Designing a nanobody against 5-carboxymethyl-2-hydroxymuconate isomerase

The target is 5-carboxymethyl-2-hydroxymuconate isomerase from Paracoccaceae.

Target sequence: MANVKFFIDAALMREKDAALDGLLAQTRALLCARLDIPEAACQFVAIGVRSLADQPAVNIEISLLPKPDRTAEKLRSLCEDARDIATRILSAHTAVRCAQLDAATYIAIK

Starting nanobody, numbered sequentially along the chain: QVQLQESGGGLVQAGGSLRLSCAASGSTFGIRFMGWYRQAPGKQREFVAISFKLSPIYAGSVKGRFTISRDNAKNTVYLQMNSLEPEDTAVYYCNVFVGGKEYWGQGTQVTVSA

Computed backbone of the complex, before any changes:
């Protein structure tokens, strides 16, 4: 399971609209390969937001369940690569935050 | 300043194989990743494979058939394309990300005939 939200400055999102499908596809391929999960276990959205001018125009939030093989090193590398993909595609300063959810309390109804 | 030199495109029958090469030269210190994209007529450019420091990633439509590899000493990326299908027909572009910037090759035509 992985849930990914791209919070993208609204003006940037409109400017880069044609690139958004590629951003989502590449980031999904990255997560599926690194976390060894099927595409059906992922959800990706791009959300236009109003942001402060002195903050990154793109912020990626990644939520996932912990597993023994999802070490801090693997997750750090995943976040760096996700940042690089978004920076390349959107030509904008990108921040990434990854959080592991508590499996005992997490509920998803699909 | 990065220059990309692509080779290996051509005409091939369905089921056949091709190997694309792309060499990067110039200011190549600190290459973050190298990869391949493709664009079929009337369609948007789509990613095919990207080589990262760790495991590479592939578009779903080519996974299991295409293999990307990289020779870091030569700053060269390869795309081995097996079991080619007519739907793989496109211009294939080499791509590099270095120094916070993206560089593209001129593209090489791959045509897969039935």
């Amino acid at each position: 399971m992985a849930n990914v939200k791209f919070f993208i400055d609204a003006a940037l999102m409109r400017e880069k609209d044609a690139a958004l499908d590629g951003l989502l596809a590449q980031t999904r391929a990255l997560l599926c390969a690194r976390l060894d999960i099927p595409e059906a276990a992922c959800q990706f959205v791009a959300i236009g937001v109003r942001s402060l001018a002195d903050q990154p125009a793109v912020n990626i939030e990644i939520s996932l369940l912990p597993k023994p093989d999802r070490t801090a090193e693997k997750l750090r590398s995943l976040c760096e690569d996700a940042r690089d993909i978004a920076t390349r595609i959107l030509s904008a300063h990108t921040a990434v935050r990854c959080a592991q959810l508590d499996a005992a309390t997490y509920i998803a109804i699909k | 300043q990065v220059q990309l030199q692509e080779s290996g495109g051509g005409l091939v029958q369905a089921g056949g194989s091709l190997r694309l090469s792309c060499a990067a030269s110039g200011s190549t210190f600190g290459i973050r990743f190298m990869g391949w994209y493709r664009q079929a007529p009337g369609k948007q450019r789509e990613f095919v494979a990207i080589s990262f420091k760790l495991s590479p990633i592939y578009a779903g439509s080519v996974k299991g058939r295409f293999t990307i590899s990289r020779d870091n000493a030569k700053n060269t990326v390869y795309l081995q394309m097996n079991s080619l299908e007519p739907e793989d027909t496109a211009v294939y572009y080499c791509n590099v990300f270095v120094g916070g910037k993206e560089y593209w090759g001129q593209g090489t035509q791959v045509t897969v005939s039935a």

Every complex described here is a computer model, and every binding outcome is a prediction rather than a measurement.

1. What does I57L, in the binder's CDR2, do to binding? Predicted affinity falls sharply. I57 rests against A29 and L30 on a target helix, whereas the leucine mutant has no reliable pose. Leucine is just as hydrophobic but branches farther from the backbone, which suggests that shape matters here. The starting design remains the running best.

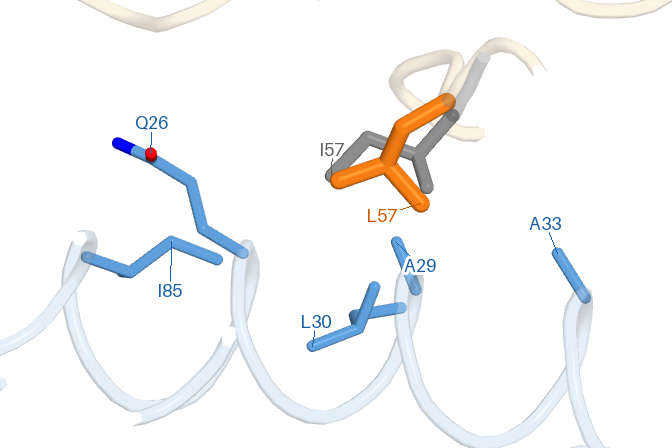
I57L near target residues A29 and L30, with the old side chain in gray, the new one in orange and the target's residues in blue. Here and below, any dashes link polar atoms that lie close in one sampled model; the discussion ignores those that don't recur across predictions.

2. How does the charge reversal E102R in CDR3 fare? It scores below the running best. E102 lies against the target's R88 and forms a salt bridge with it. The mutant binds in a different modeled pose, where R102 pairs with target E15, sits near the like charge of K16 and hydrogen bonds to the backbone of L90 and S91. Repulsion from R88 may favor that shift.

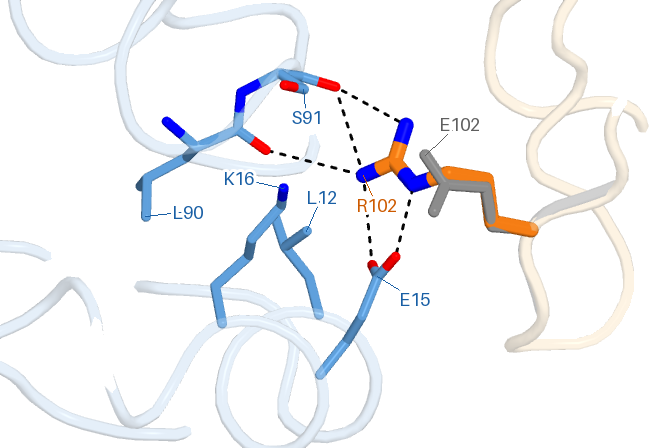
E102R with target residues E15, K16, L90 and S91, the old binder overlaid on the new pose.

3. What happens with F52N in CDR2? The mutant is predicted to bind much more weakly. The F52 ring sits against D81 and I85 on a second target helix, and with asparagine the model cannot place the binder confidently. A short polar amide probably makes a poor cover for the nonpolar I85.

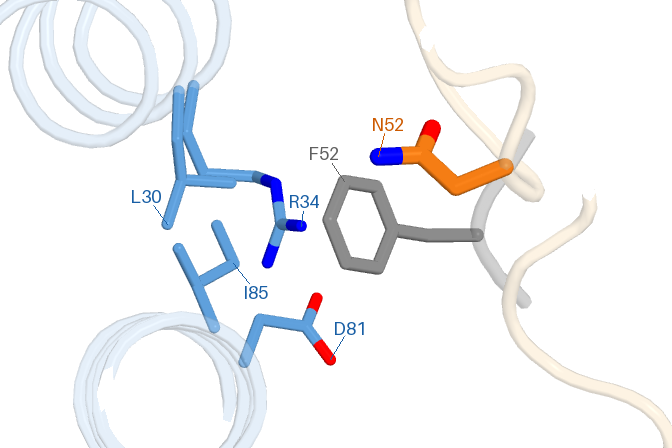
F52N with target residues L30, R34, D81 and I85.

4. Back in CDR2, what is the effect of I57R? It scores far below the running best. The isoleucine's contacts with target A29 and L30 give way to an uncertain pose. That hydrophobic patch likely has little to offer a long, charged side chain.

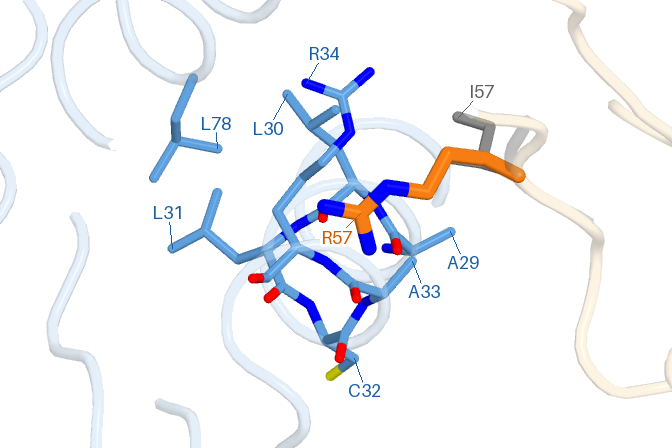
I57R near target residues A29, L30, A33 and R34, the mutant overlaid on the earlier pose.

5. How does F52M compare? Predicted affinity is essentially unchanged. Methionine meets the same target residues as phenylalanine, D81 and I85, so a sizable nonpolar side chain seems sufficient even without a ring. With no gain from the substitution, the running best keeps F52.

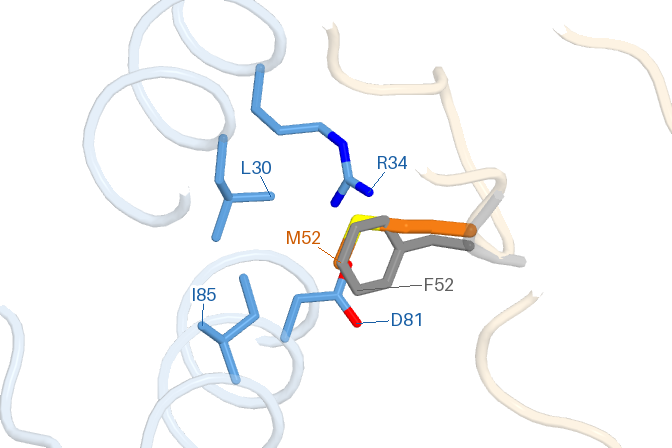
F52M with target residues L30, R34, D81 and I85.

6. What comes of F97W in CDR3? The mutant scores about level with the running best. F97 lies against target D84 and R88, while tryptophan keeps R88 and trades D84 for T87. The site appears to have room for a larger ring without rewarding it, and F97 stays.

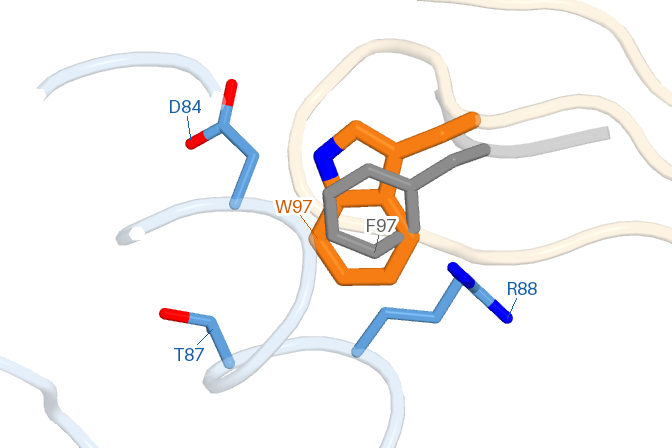
F97W with target residues D84, T87 and R88.

7. What about N95Y, at the base of CDR3? Predicted affinity drops steeply. N95 only grazes the target's R88, yet the tyrosine mutant yields no dependable complex. So slight a contact does not explain the loss, though the bulky ring might crowd R88 or nearby binder side chains.

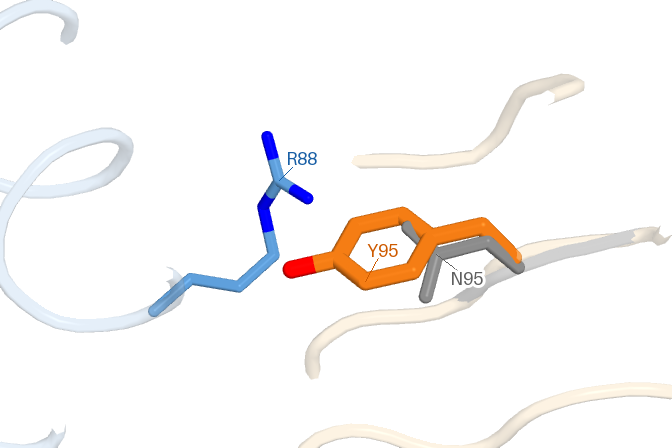
N95Y beside target R88, the mutant overlaid on the earlier pose.

8. How does binding respond to R32V in CDR1? Much weaker binding is predicted. R32 forms a salt bridge with target D84, despite lying near the positive R83. Valine has neither the charge nor the reach for that pairing, which plausibly explains why the mutant has no settled pose.

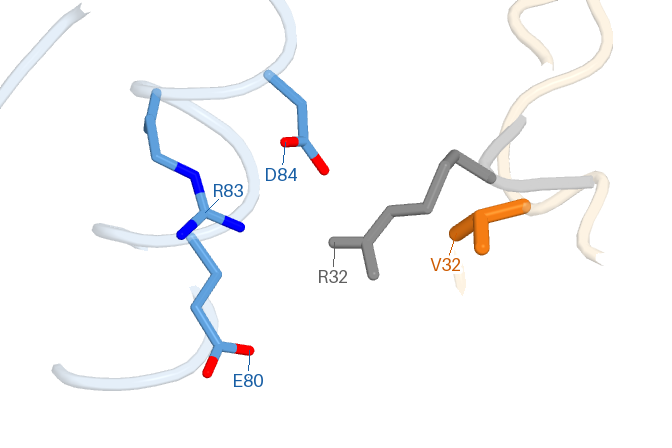
R32V with target residues E80, R83 and D84, the mutant overlaid on the earlier pose.

9. What does the neighboring substitution F33H do? Predicted affinity rises, and this mutant becomes the running best. F33 presses against target D84 and R88, whereas H33 only brushes them. Elsewhere, the binder's I57 gains contact with target Q26. A smaller, more polar ring may suit these charged neighbors better, although the contacts alone do not make the cause clear.

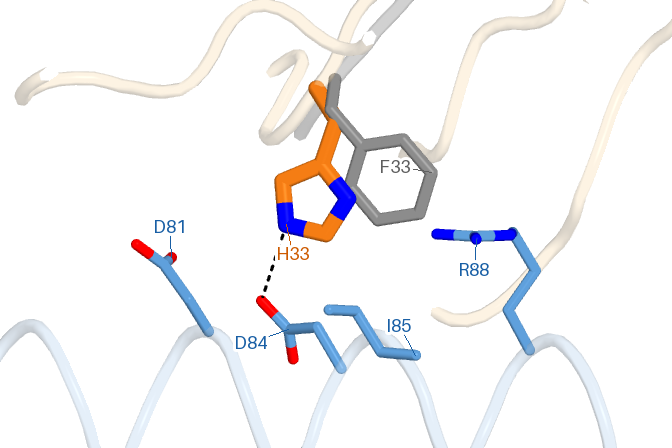
F33H with target residues D81, D84, I85 and R88.

10. With H33 now in place, what is the effect of P56N in CDR2? Predicted affinity holds steady. Proline and asparagine both barely reach target A33. Next door, the binder's S55 loses a backbone hydrogen bond to target R34 but packs more closely against that residue. These changes may offset each other, and P56 is retained.

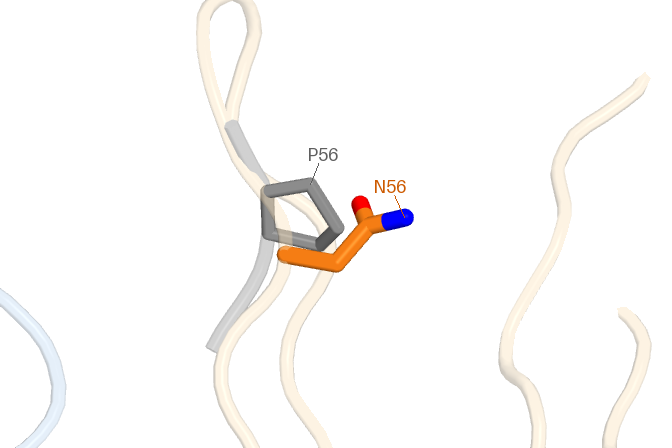
P56N, with no target residue close enough to be drawn.

11. Where does I57M stand? It scores far below the running best. I57 now nestles against target Q26, A29 and L30, but with methionine no trustworthy pose emerges. Since leucine and arginine also score poorly, this spot seems to need the compact shape of isoleucine, which branches close to the backbone.

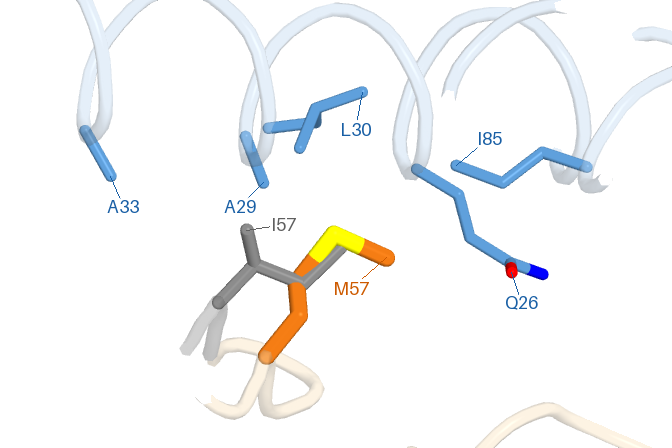
I57M with target residues Q26, A29, L30, A33 and I85.

12. What follows from Y58D, just after that position? The mutant is predicted to bind far more weakly. Tyrosine and aspartate each make only glancing contact with target A29, so the contacts do not account for the drop. Y58 may help support the binder's own structure around CDR2.

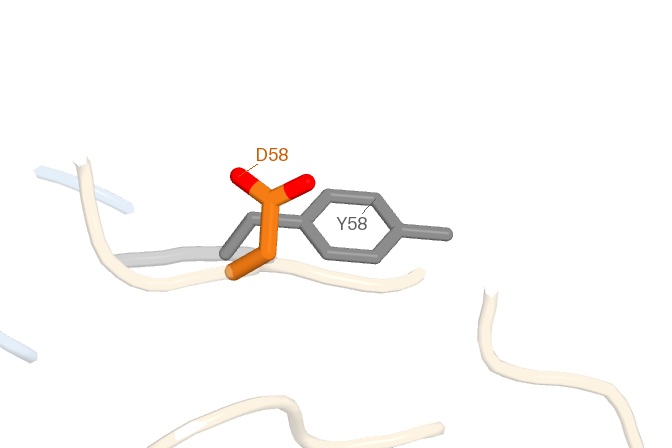
Y58D, with no target residue near enough to be shown.

13. How does R32K perform in CDR1? It scores about the same as the running best, in which R32 forms salt bridges with target D81 and D84. Lysine keeps the D84 pairing and is likewise close to R83, while the binder's framework residue F47 gains contact with target A25. Taken with the valine mutant, this points to a long, positive side chain reaching D84 as the key feature. R32 stays.

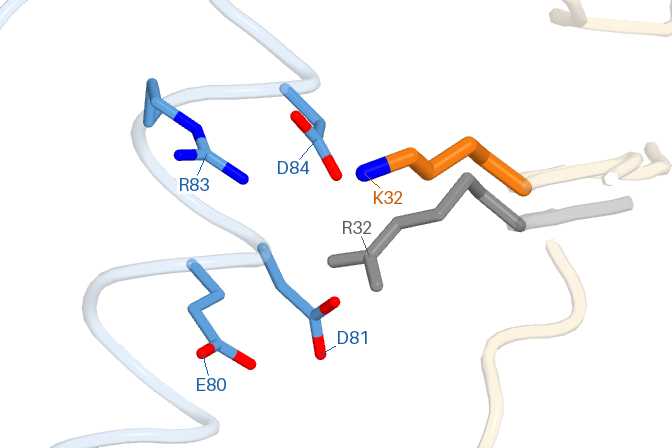
R32K with target residues E80, D81, R83 and D84.

14. What does adding a hydroxyl through F52Y do? Predicted affinity falls a long way. In the running best, F52 fits against target L30, D81 and I85, whereas the tyrosine mutant cannot be placed with confidence. Methionine is tolerated here and asparagine is not, so the likeliest reading is that this niche between the helices disfavors polar groups.

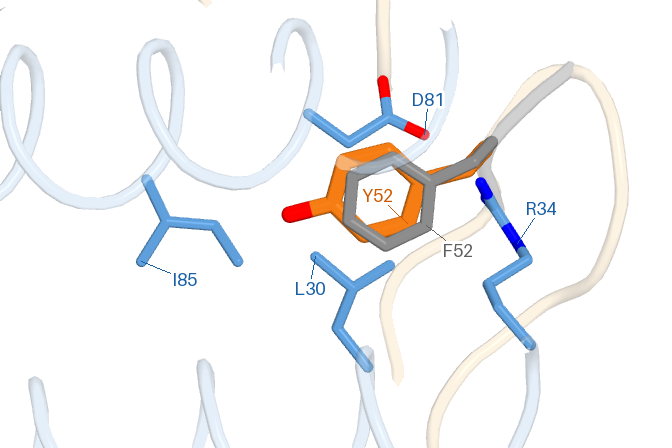
F52Y with target residues L30, R34, D81 and I85.

15. How does E102S in CDR3 turn out? The mutant is predicted to bind more tightly and becomes the running best, carrying H33 with it. Serine gives up the glutamate's salt bridge with target R88 but still touches that residue, and the binder's R32 now packs against target D84. The salt bridge is evidently dispensable in the model. A small, neutral side chain may let the interface settle without the repulsion that arginine could bring.

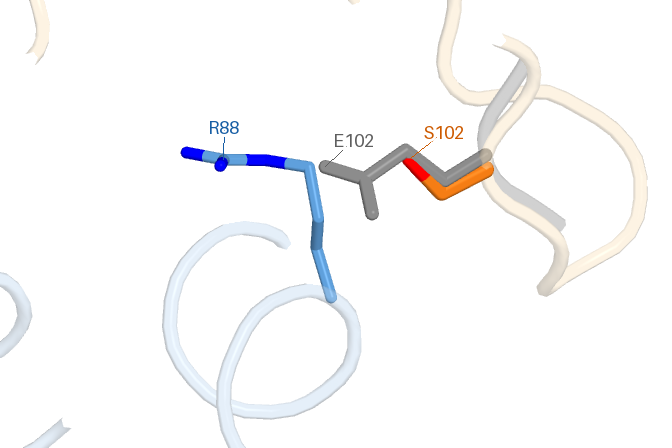
E102S beside target R88.

16. What is the result of F97Y in CDR3? It scores far below the running best. F97 contacts target D84, T87 and R88, and tyrosine loses T87. The binder's H33, which hydrogen bonds to R88 in the running best, switches to D84, and R32 no longer packs against D84. Because the larger tryptophan is tolerated in an earlier mutant, the hydroxyl is a likelier cause than bulk, perhaps by disturbing this polar network.

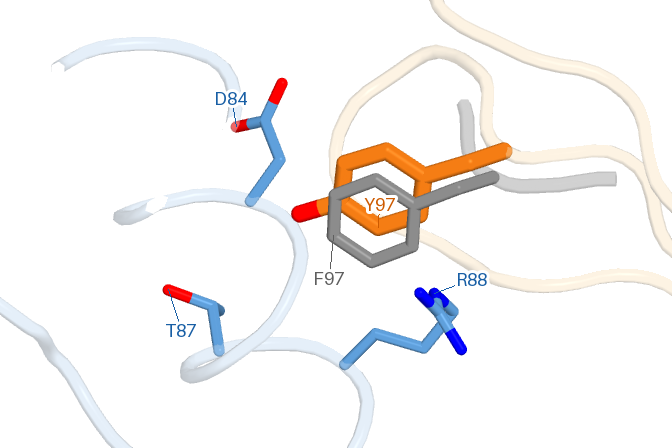
F97Y with target residues D84, T87 and R88.

The best design overall carries F33H and E102S. It is predicted to bind much more tightly than the starting nanobody, and its modeled interface is moderately confident.

Final sequence: QVQLQESGGGLVQAGGSLRLSCAASGSTFGIRHMGWYRQAPGKQREFVAISFKLSPIYAGSVKGRFTISRDNAKNTVYLQMNSLEPEDTAVYYCNVFVGGKSYWGQGTQVTVSA

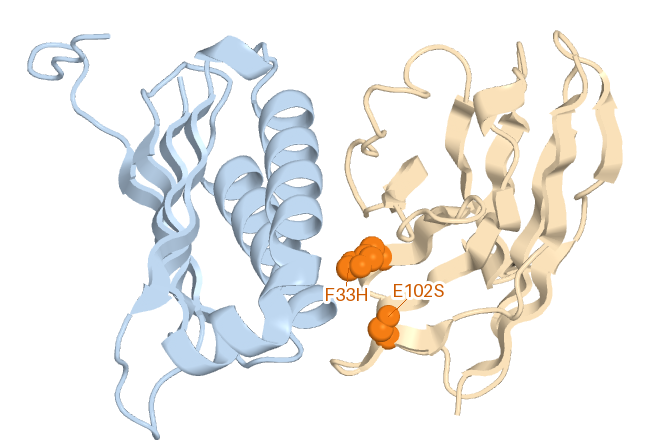
The whole final complex, with the target in pale blue, the binder in pale orange and the side chains that differ from the start as orange spheres.

The predictions favor a binder that spans two target helices, one running through A25 to R34 and the other through S77 to R88. In CDR2, they favor isoleucine at position 57 against target A29 and L30, and phenylalanine or methionine at 52 against D81 and I85. The binder's L54 and S55 engage target R34, while framework residues Y37, F47 and I50 meet Q26, with Y37 also hydrogen bonding to R88. None of these supporting positions is varied, so their preferences remain unknown.

On the charged helix, the models favor arginine or lysine at binder position 32 to pair with target D84, histidine at 33 beside D84 and R88, and phenylalanine or tryptophan at 97 against R88. At 102, a small neutral serine is preferred to either glutamate or arginine.

The predictions argue against leucine, methionine or arginine at binder position 57, polar groups at 52, a hydroxyl on the ring at 97 and removal of the positive charge at 32. They also favor keeping N95 and Y58, which hardly touch the target but lose much predicted affinity with the substitutions tried.